Antibody substitutions at the surface of Vibrio GspC

Our target is general secretion pathway protein C from Vibrio, possibly a single domain of it: MPQFEDKVDAIREAIARNPQEIFQYVRLSQVKRDDKVLGYRVSPGKDPALFESIGLQDGDMAVALNGLDLTDPNVMNTLFQSMNEMTEMSLTVERDGQQHDVYIQF

Our starting antibody Fv is: VH: QVQLVESGGGSVQPGRSLRLSCEASGFSIDDTDSHWVRQPPGKGLEWVSSINGVLSITAYADSVKGRFTISRDNARNSLYLQMNSLRLEDTAFYYCAKDDWSKDQPTMGFAYWGQGTLVTVSS VL: QSVLTQPPSASGTPGQRVTISCSGSSSNIGSNFVYWYQQLPGTAPKLLIYRVNYRPSGVPDRFSGSRSGTSASLAISGLRSEDEADYYCAAEPSDELFVYVFGTGTKVTVL

Computed backbone of the complex, before any changes:
């Protein structure tokens, strides 16, 4: 399994150089009700290796990043402005009515 | 119920500009990624540009970088392609396309396509 | 490689199996998801296969996708006259954000 682990390490190094690249490997779409964002559904990106390695499941709904509420548009703007300074991410997802924390270190 | 409708095509001389529009109905333009794909008459498909629905990150094919700009207007539920400095090789049908990452049918490919609008660049 | 190469044409008689190859590189098909699009004459393309081998709702199960190494394949079993169309593979290269590349296209003729 060295090829799988080498792939994931290469992806982590790419994200460390440019944190926005995580969105090529964890794709987001908005989940709305009555024009209000409830969260962001996640799917694997172009290469599923990172997605699978960190324990995300297709259809998880991201609701917080580093403890900050993703449904607040002020929080989303602040997060995207500070992404280049991040060395780790803690993503909170809802799955089957329960929350799970997923940890990504660069 | 889900529909994408392109407009703004036409005939122009090289060096001129056109702006294409794509109006979406049945979903919000910003809930997933949106794309422009072109097809010269009688030839294959060529990806042109994309805009991420959530993050507004844009990407362009090398052949159009610096000349074309993708944008969207969430209030009008519309996608745009501003095409400047048009060249003969830009002659094509231009399609808008969109991902569908809904919980019922999460696909990452271009699930929805418009009918296309013809752009002809000729002297 | 920024180009996905397909044979220009393929043909079969009704009921036969036709396969279409899509040759790429380790930086696209070899690592990343592959998509297939069908374009019937005079119409916009339609998503046929995503994530290498998954079918959207409404696509018949006689269409199947696969990948081996740096090549992907679309198979059409039980060929029908309505399958006469152009078929394109697509992928996202590893070294660019949100960039896509289409294959050169294959015209399938039903004899």
């Amino acid at each position: 399994m060295p090829q799988f682990e080498d792939k994931v390490d290469a992806i982590r190094e790419a994200i460390a150089r440019n944190p926005q690249e995580i969105f090529q490997y964890v794709r987001l779409s908005q989940v709305k009700r009555d024009d209000k964002v409830l969260g962001y559904r996640v799917s694997p990106g172009k290469d599923p290796a990172l997605f699978e390695s960190i324990g995300l499941q297709d259809g998880d709904m991201a609701v917080a990043l580093n403890g900050l509420d993703l449904t607040d548009p002020n929080v989303m703007n602040t997060l995207f402005q500070s992404m280049n300074e991040m060395t780790e991410m803690s993503l909170t997802v809802e799955r089957d009515g329960q929350q799970h924390d997923v940890y990504i270190q660069f | 119920q889900v529909q994408l409708v392109e407009s703004g095509g036409g005939s122009v001389q090289p060096g001129r500009s056109l702006r294409l529009s794509c109006e979406a109905s049945g979903f919000s333009i910003d809930d997933t990624d949106s794309h422009w794909v072109r097809q010269p008459p009688g030839k294959g498909l060529e990806w042109v540009s994309s805009i991420n629905g959530v993050l507004s990150i844009t990407a362009y094919a090398d052949s159009v970088k610096g000349r074309f700009t993708i944008s969207r207007d969430n209030a009008r539920n519309s996608l745009y392609l501003q095409m400047n400095s048009l060249r003969l090789e830009d002659t094509a049908f231009y399609y808008c396309a969109k991902d569908d990452w809904s919980k019922d049918q999460p696909t990452m490919g271009f699930a929805y396509w418009g009918q296309g609008t013809l752009v002809t660049v000729s002297s | 490689q920024s180009v996905l190469t397909q044979p220009p044409s393929a043909s079969g008689t009704p009921g036969q199996r036709v396969t279409i190859s899509c040759s790429g590189s380790s930086s696209n098909i070899g690592s990343n998801f592959v998509y297939w699009y069908q374009q019937l004459p005079g119409t916009a393309p339609k998503l046929l296969i995503y994530r290498v081998n998954y079918r959207p709702s409404g696509v018949p199960d006689r269409f199947s996708g696969s990948r081996s190494g740096t090549s992907a394949s679309l198979a059409i079993s039980g060929l029908r006259s309505e399958d006469e169309a152009d078929y394109y593979c697509a992928a996202e290269p590893s070294d660019e954000l949100f960039v896509y590349v289409f294959g050169t296209g294959t015209k399938v003729t039903v004899l």

Antibody residues are marked HC or LC, for heavy or light chain, and numbered sequentially along each chain. Unmarked residues belong to the target. The site spans a strand carrying Arg27 to Lys32, a stretch from Pro44 to Pro48, and a hydrophobic patch around Phe23 and Phe80. Every structure and outcome here is computed, not measured.

1. We begin with HC Asp30→Leu/LC Arg51→Pro/LC Phe98→Gly. The aspartate and arginine form salt bridges with target Lys32 and Asp58, respectively, and the phenylalanine rests against Arg27. With these changes, the antibody is predicted to bind less strongly. No reliable pose emerges; losing two charge pairs and an aromatic contact together is probably costly.

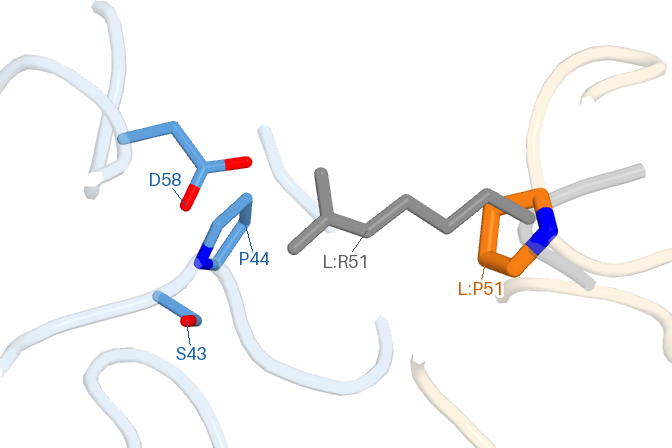
LC Arg51→Pro, overlaid on the earlier pose near target Pro44 and Asp58, with the old side chain gray, the new one orange and target residues blue. In every panel, a dashed line is a polar contact in that particular model; only those that persist from model to model count as bonds in the text.

2. Next is HC Val54→Ile/LC Phe33→Tyr. The valine sits against target Leu28, Ser29 and Tyr40, while the phenylalanine lies along Pro44, Gly45, Lys46 and Pro48. Against the starting design, the prediction is worse. The pose is uncertain, and either slightly larger side chain could be crowding its neighbors.

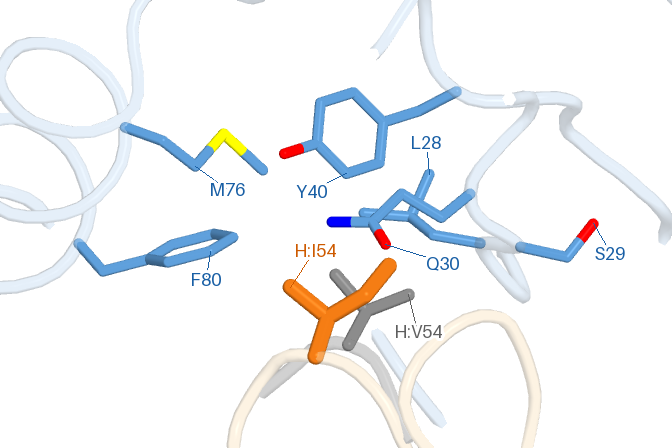
HC Val54→Ile among target Leu28, Ser29 and Tyr40.

3. LC Arg51→Asn/LC Ser94→Glu changes the partner of target Asp58 and a serine that hydrogen-bonds to Lys46. This variant shows greatly reduced predicted binding and no dependable pose. Asparagine cannot replace the salt bridge, which may matter, although the added glutamate could also contribute.

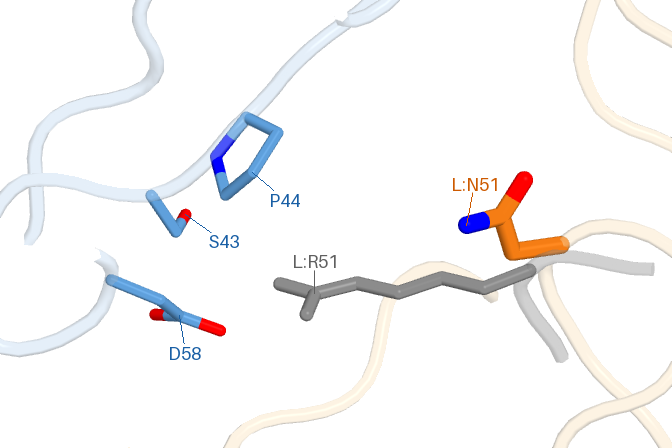
LC Arg51→Asn near target Pro44 and Asp58.

4. Now consider HC Trp101→Phe/LC Phe33→Tyr. The tryptophan covers target Arg27, Leu28 and Ser29, and the phenylalanine has a backbone hydrogen bond to Lys46. So modified, the antibody should bind more strongly, according to the prediction, and we keep both substitutions. HC Phe101 meets Ser29 and Val31. LC Tyr33 retains the backbone bond and trades Pro44 for Asp47, while LC Ser31 gains a bond to Lys7. We cannot divide the credit, but tyrosine's acceptance here casts suspicion on the isoleucine in round 2.

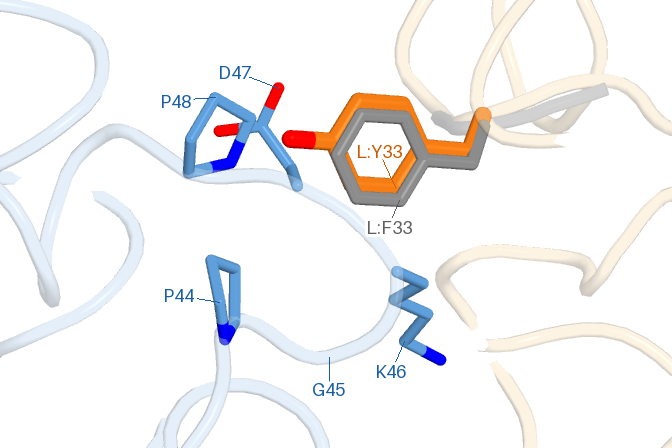
LC Phe33→Tyr along target Pro44 to Pro48.

5. In HC Asp33→Ser/LC Tyr33→Val, the outgoing aspartate pairs with target Arg27, and the tyrosine spans Gly45 to Pro48. Relative to the best design so far, the computed result is far worse. No convincing pose forms, plausibly because serine lacks the charge and valine lacks the ring's broad surface.

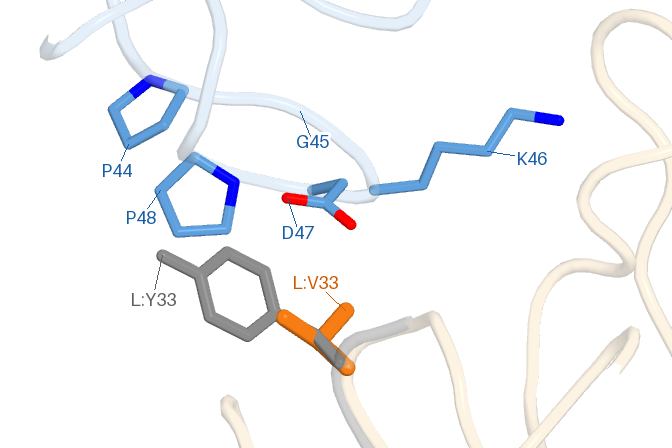
LC Tyr33→Val beside target Gly45, Lys46 and Pro48.

6. We turn to HC Ser28→Lys/HC Val54→Ile/LC Ser94→Gln. These residues respectively graze target Lys32, sit against Leu28, Ser29 and Tyr40, and bond to Lys46. The variant shows much weaker predicted binding, without a trustworthy pose. Isoleucine again falls under suspicion, though placing a lysine near Lys32 could also be repulsive.

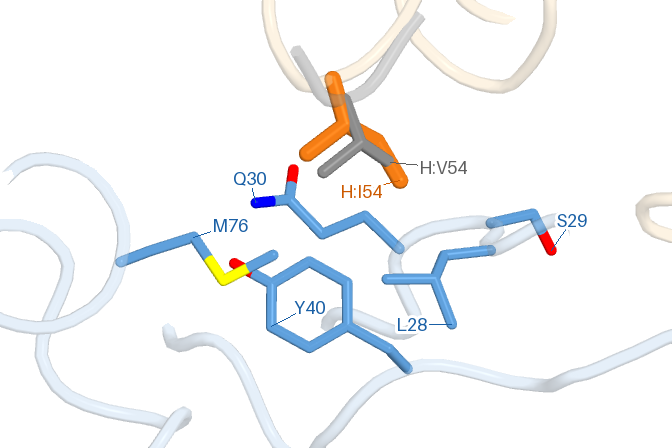
HC Val54→Ile near target Leu28, Tyr40 and Met76.

7. Take HC Met108→Pro/LC Pro93→Asp/LC Glu96→Gly. The methionine contacts target Arg27, Pro44 and Gly45, and both LC residues make backbone hydrogen bonds to Lys46. Change all three, and binding is expected to weaken. HC Pro108 makes no lasting contact, the new LC residues only brush the target, and HC Asp30 and LC Ser94 each lose a hydrogen bond. The LC loop may have slipped away from Lys46.

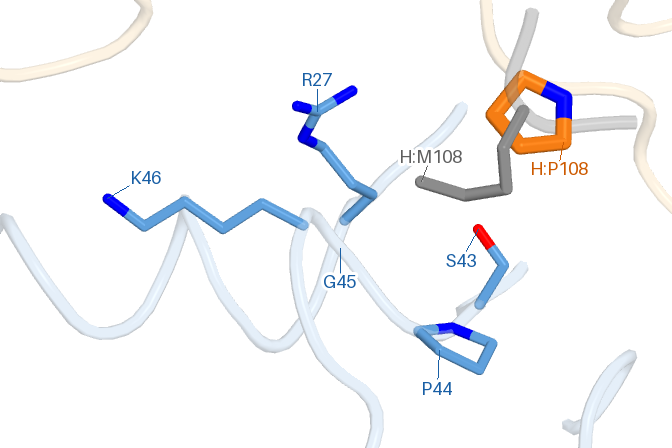
HC Met108→Pro near target Arg27, Pro44 and Gly45.

8. Here we have HC Leu55→Trp/LC Glu92→His/LC Glu96→Gly. The leucine touches target Phe23 and Phe80, and both glutamates contact Lys46. Compared with the best design so far, the prediction is better, so all three carry forward. HC Trp55 additionally reaches Leu28 and Met76, although HC Val54 loses Ser29. LC His92 stays against Lys46, and LC Gly96 makes a backbone bond to Gln24. Fuller hydrophobic coverage or a reshaped, less acidic LC loop could explain the gain.

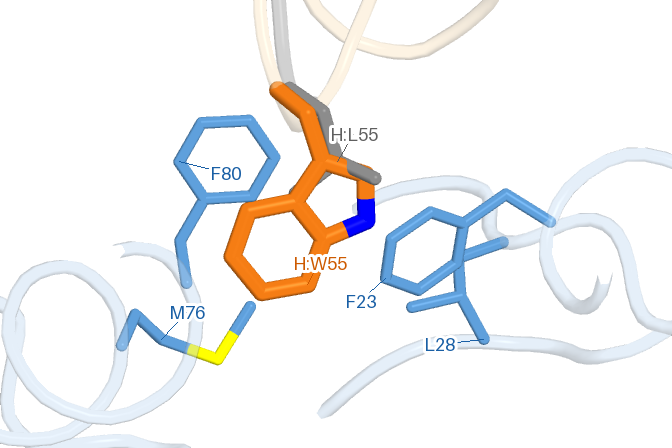
HC Leu55→Trp among target Phe23, Leu28, Met76 and Phe80.

9. In HC Thr107→Gly/LC Asn53→Ser/LC Pro93→Gly, only the proline starts with a steady contact, its backbone bond to target Lys46. This variant shows sharply reduced predicted binding. LC Gly93 keeps that bond and HC Gly107 skims Ser43, but LC Ser31 and LC Ser94 lose their bonds to Lys7 and Lys46. Two glycines may loosen the loops, though the contacts hardly explain so large a drop.

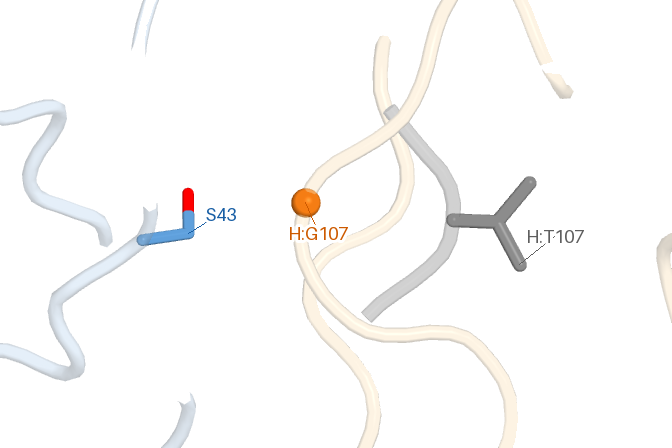
HC Thr107→Gly near target Ser43, with the earlier binder overlaid on the new pose.

10. HC Thr107→Gly/LC His92→Glu/LC Pro93→Gly combines the same glycines with replacement of the histidine lying against target Lys46. With this set, the antibody is predicted to bind less strongly. LC Glu92 forms a salt bridge with Arg27, while LC Ser94 again loses its bond. An added charge pair evidently need not improve the whole interface.

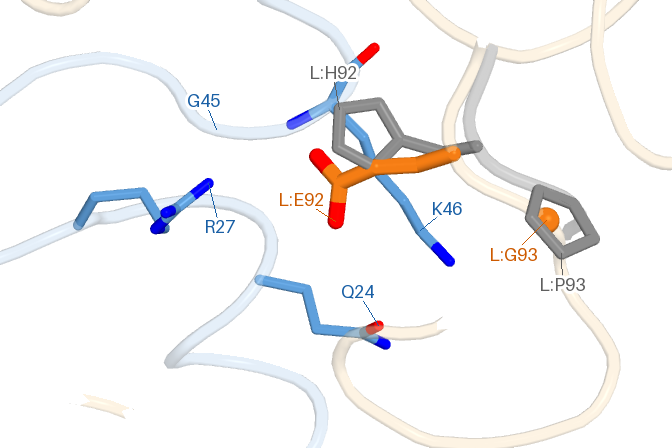
LC His92→Glu/LC Pro93→Gly near target Arg27 and Lys46.

11. LC Tyr54→Arg/LC Pro93→Gly changes a tyrosine with no steady contact and the proline bonded to target Lys46. Beside the best design so far, the prediction is about equal, and we keep neither. The arginine just reaches Asp58, and the glycine preserves its backbone bond. LC Ser94 loses its bond here too, so that loss alone seems insufficient to explain the previous two results.

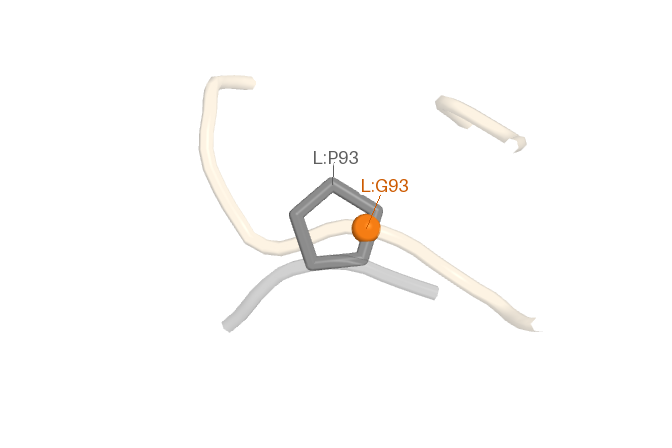
LC Pro93→Gly, with no target residue close enough to draw.

12. Next comes HC Gln105→Leu/HC Thr107→Gly/LC His92→Glu. Of these, only the histidine steadily touches the target, at Lys46. The variant shows weaker modelled binding. The leucine meets Asp58, the glutamate again pairs with Arg27, and LC Gly96 gains a bond to Lys46. However, LC Ser31 releases Lys7 and LC Leu97 leaves Glu21. The returning glutamate may shift the light chain unfavorably.

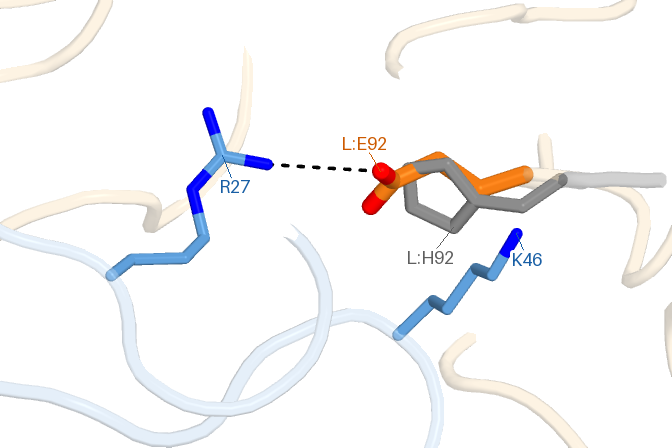
LC His92→Glu near target Arg27 and Lys46.

13. Consider HC Val54→Thr/LC Gly30→Ser/LC Leu97→Glu. The valine contacts target Leu28 and Tyr40, the glycine has no stable partner, and the leucine lies against Gln20, Glu21 and Gln24. Make these changes, and predicted binding falls steeply, leaving no credible pose. Threonine would bring a hydroxyl into a hydrophobic contact, and glutamate might repel Glu21.

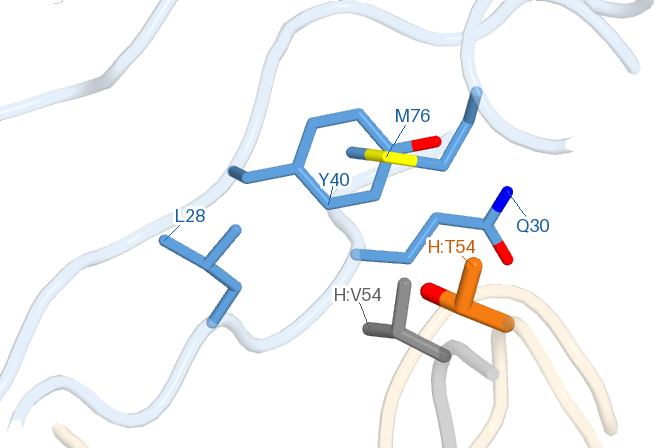
HC Val54→Thr near target Leu28 and Tyr40.

14. HC Thr107→Gly/HC Met108→Val alters a threonine without lasting contacts and a methionine touching target Gly45. Measured only by prediction, this is about level with the best design so far, which stays. The glycine grazes Ser43 and the valine has no steady partner. The methionine thus looks dispensable, and the glycine's tolerance points toward LC Glu92 in rounds 10 and 12, without isolating it.

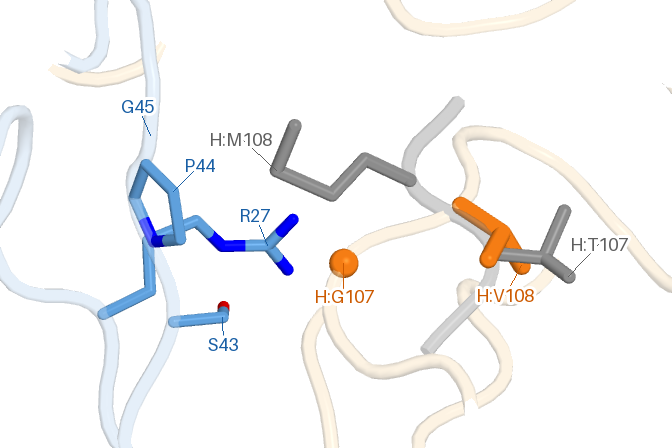
HC Thr107→Gly/HC Met108→Val near target Ser43, Pro44 and Gly45.

15. With HC Trp55→Leu/LC Tyr54→Lys, we replace the ring covering target Phe23, Leu28, Met76 and Phe80, plus a tyrosine without steady contacts. The variant shows essentially unchanged predicted binding and is not adopted. Leucine retains only Phe23 and Phe80, and lysine finds no partner. Tryptophan's extra reach appears optional, suggesting that the LC substitutions mattered in round 8.

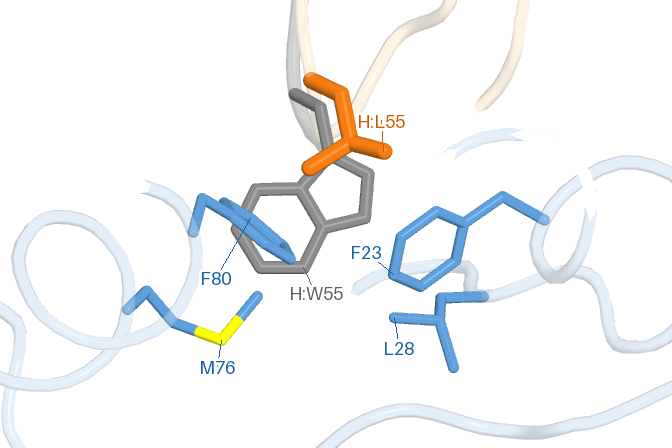
HC Trp55→Leu among target Phe23, Leu28, Met76 and Phe80.

16. In HC Ser102→Val/LC Leu97→Lys, the serine has no stable contact, while the leucine rests on target Gln20, Glu21 and Gln24. Edited this way, the antibody is expected to bind less strongly. The valine stays unengaged and the lysine only brushes Gln24. HC Trp55 gains Met83, but HC Asp30 loses a bond to Gln30. As in round 13, a charged side chain seems a poor replacement for leucine's nonpolar surface.

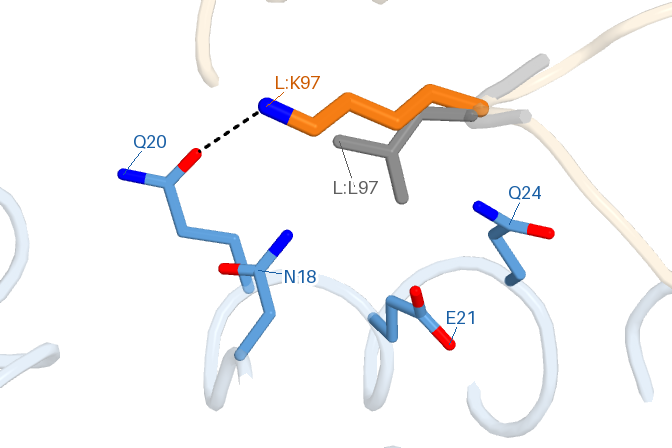
LC Leu97→Lys near target Gln20, Glu21 and Gln24.

The best design overall comes from round 8. It carries HC Leu55→Trp/HC Trp101→Phe/LC Phe33→Tyr/LC Glu92→His/LC Glu96→Gly, has a confidently modelled interface, and is predicted to bind far better than the start.

Its sequence is: VH: QVQLVESGGGSVQPGRSLRLSCEASGFSIDDTDSHWVRQPPGKGLEWVSSINGVWSITAYADSVKGRFTISRDNARNSLYLQMNSLRLEDTAFYYCAKDDFSKDQPTMGFAYWGQGTLVTVSS VL: QSVLTQPPSASGTPGQRVTISCSGSSSNIGSNYVYWYQQLPGTAPKLLIYRVNYRPSGVPDRFSGSRSGTSASLAISGLRSEDEADYYCAAHPSDGLFVYVFGTGTKVTVL

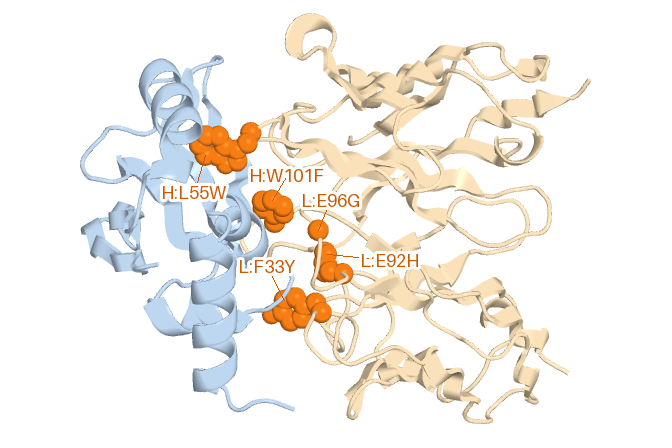
The final complex, with the target pale blue, the binder pale orange and side chains differing from the start as orange spheres.

So what does this target want? Remembering that substitutions always came in groups, the predictions favor keeping complementary charges: HC Asp30 for target Lys32, HC Asp33 and HC Asp99 for Arg27, and LC Arg51 for Asp58. They favor valine at HC 54 against Leu28 and Tyr40, a hydrophobic leucine or tryptophan at HC 55 against Phe23 and Phe80, and leucine at LC 97 against Gln20, Glu21 and Gln24.

Around target Lys46, they favor an aromatic ring at LC 33 and a loop offering backbone hydrogen bonds, with histidine at LC 92, serine at LC 94 and glycine at LC 96. Tyrosine at LC 33 is favored together with phenylalanine at HC 101, while HC 107, HC 108 and LC 54 look more permissive. The predictions discourage removing the established salt bridges, enlarging HC Val54 or making it polar, lengthening LC Ser94, putting a charge at LC 97, and restoring glutamate at LC 92 merely to gain another charge pair.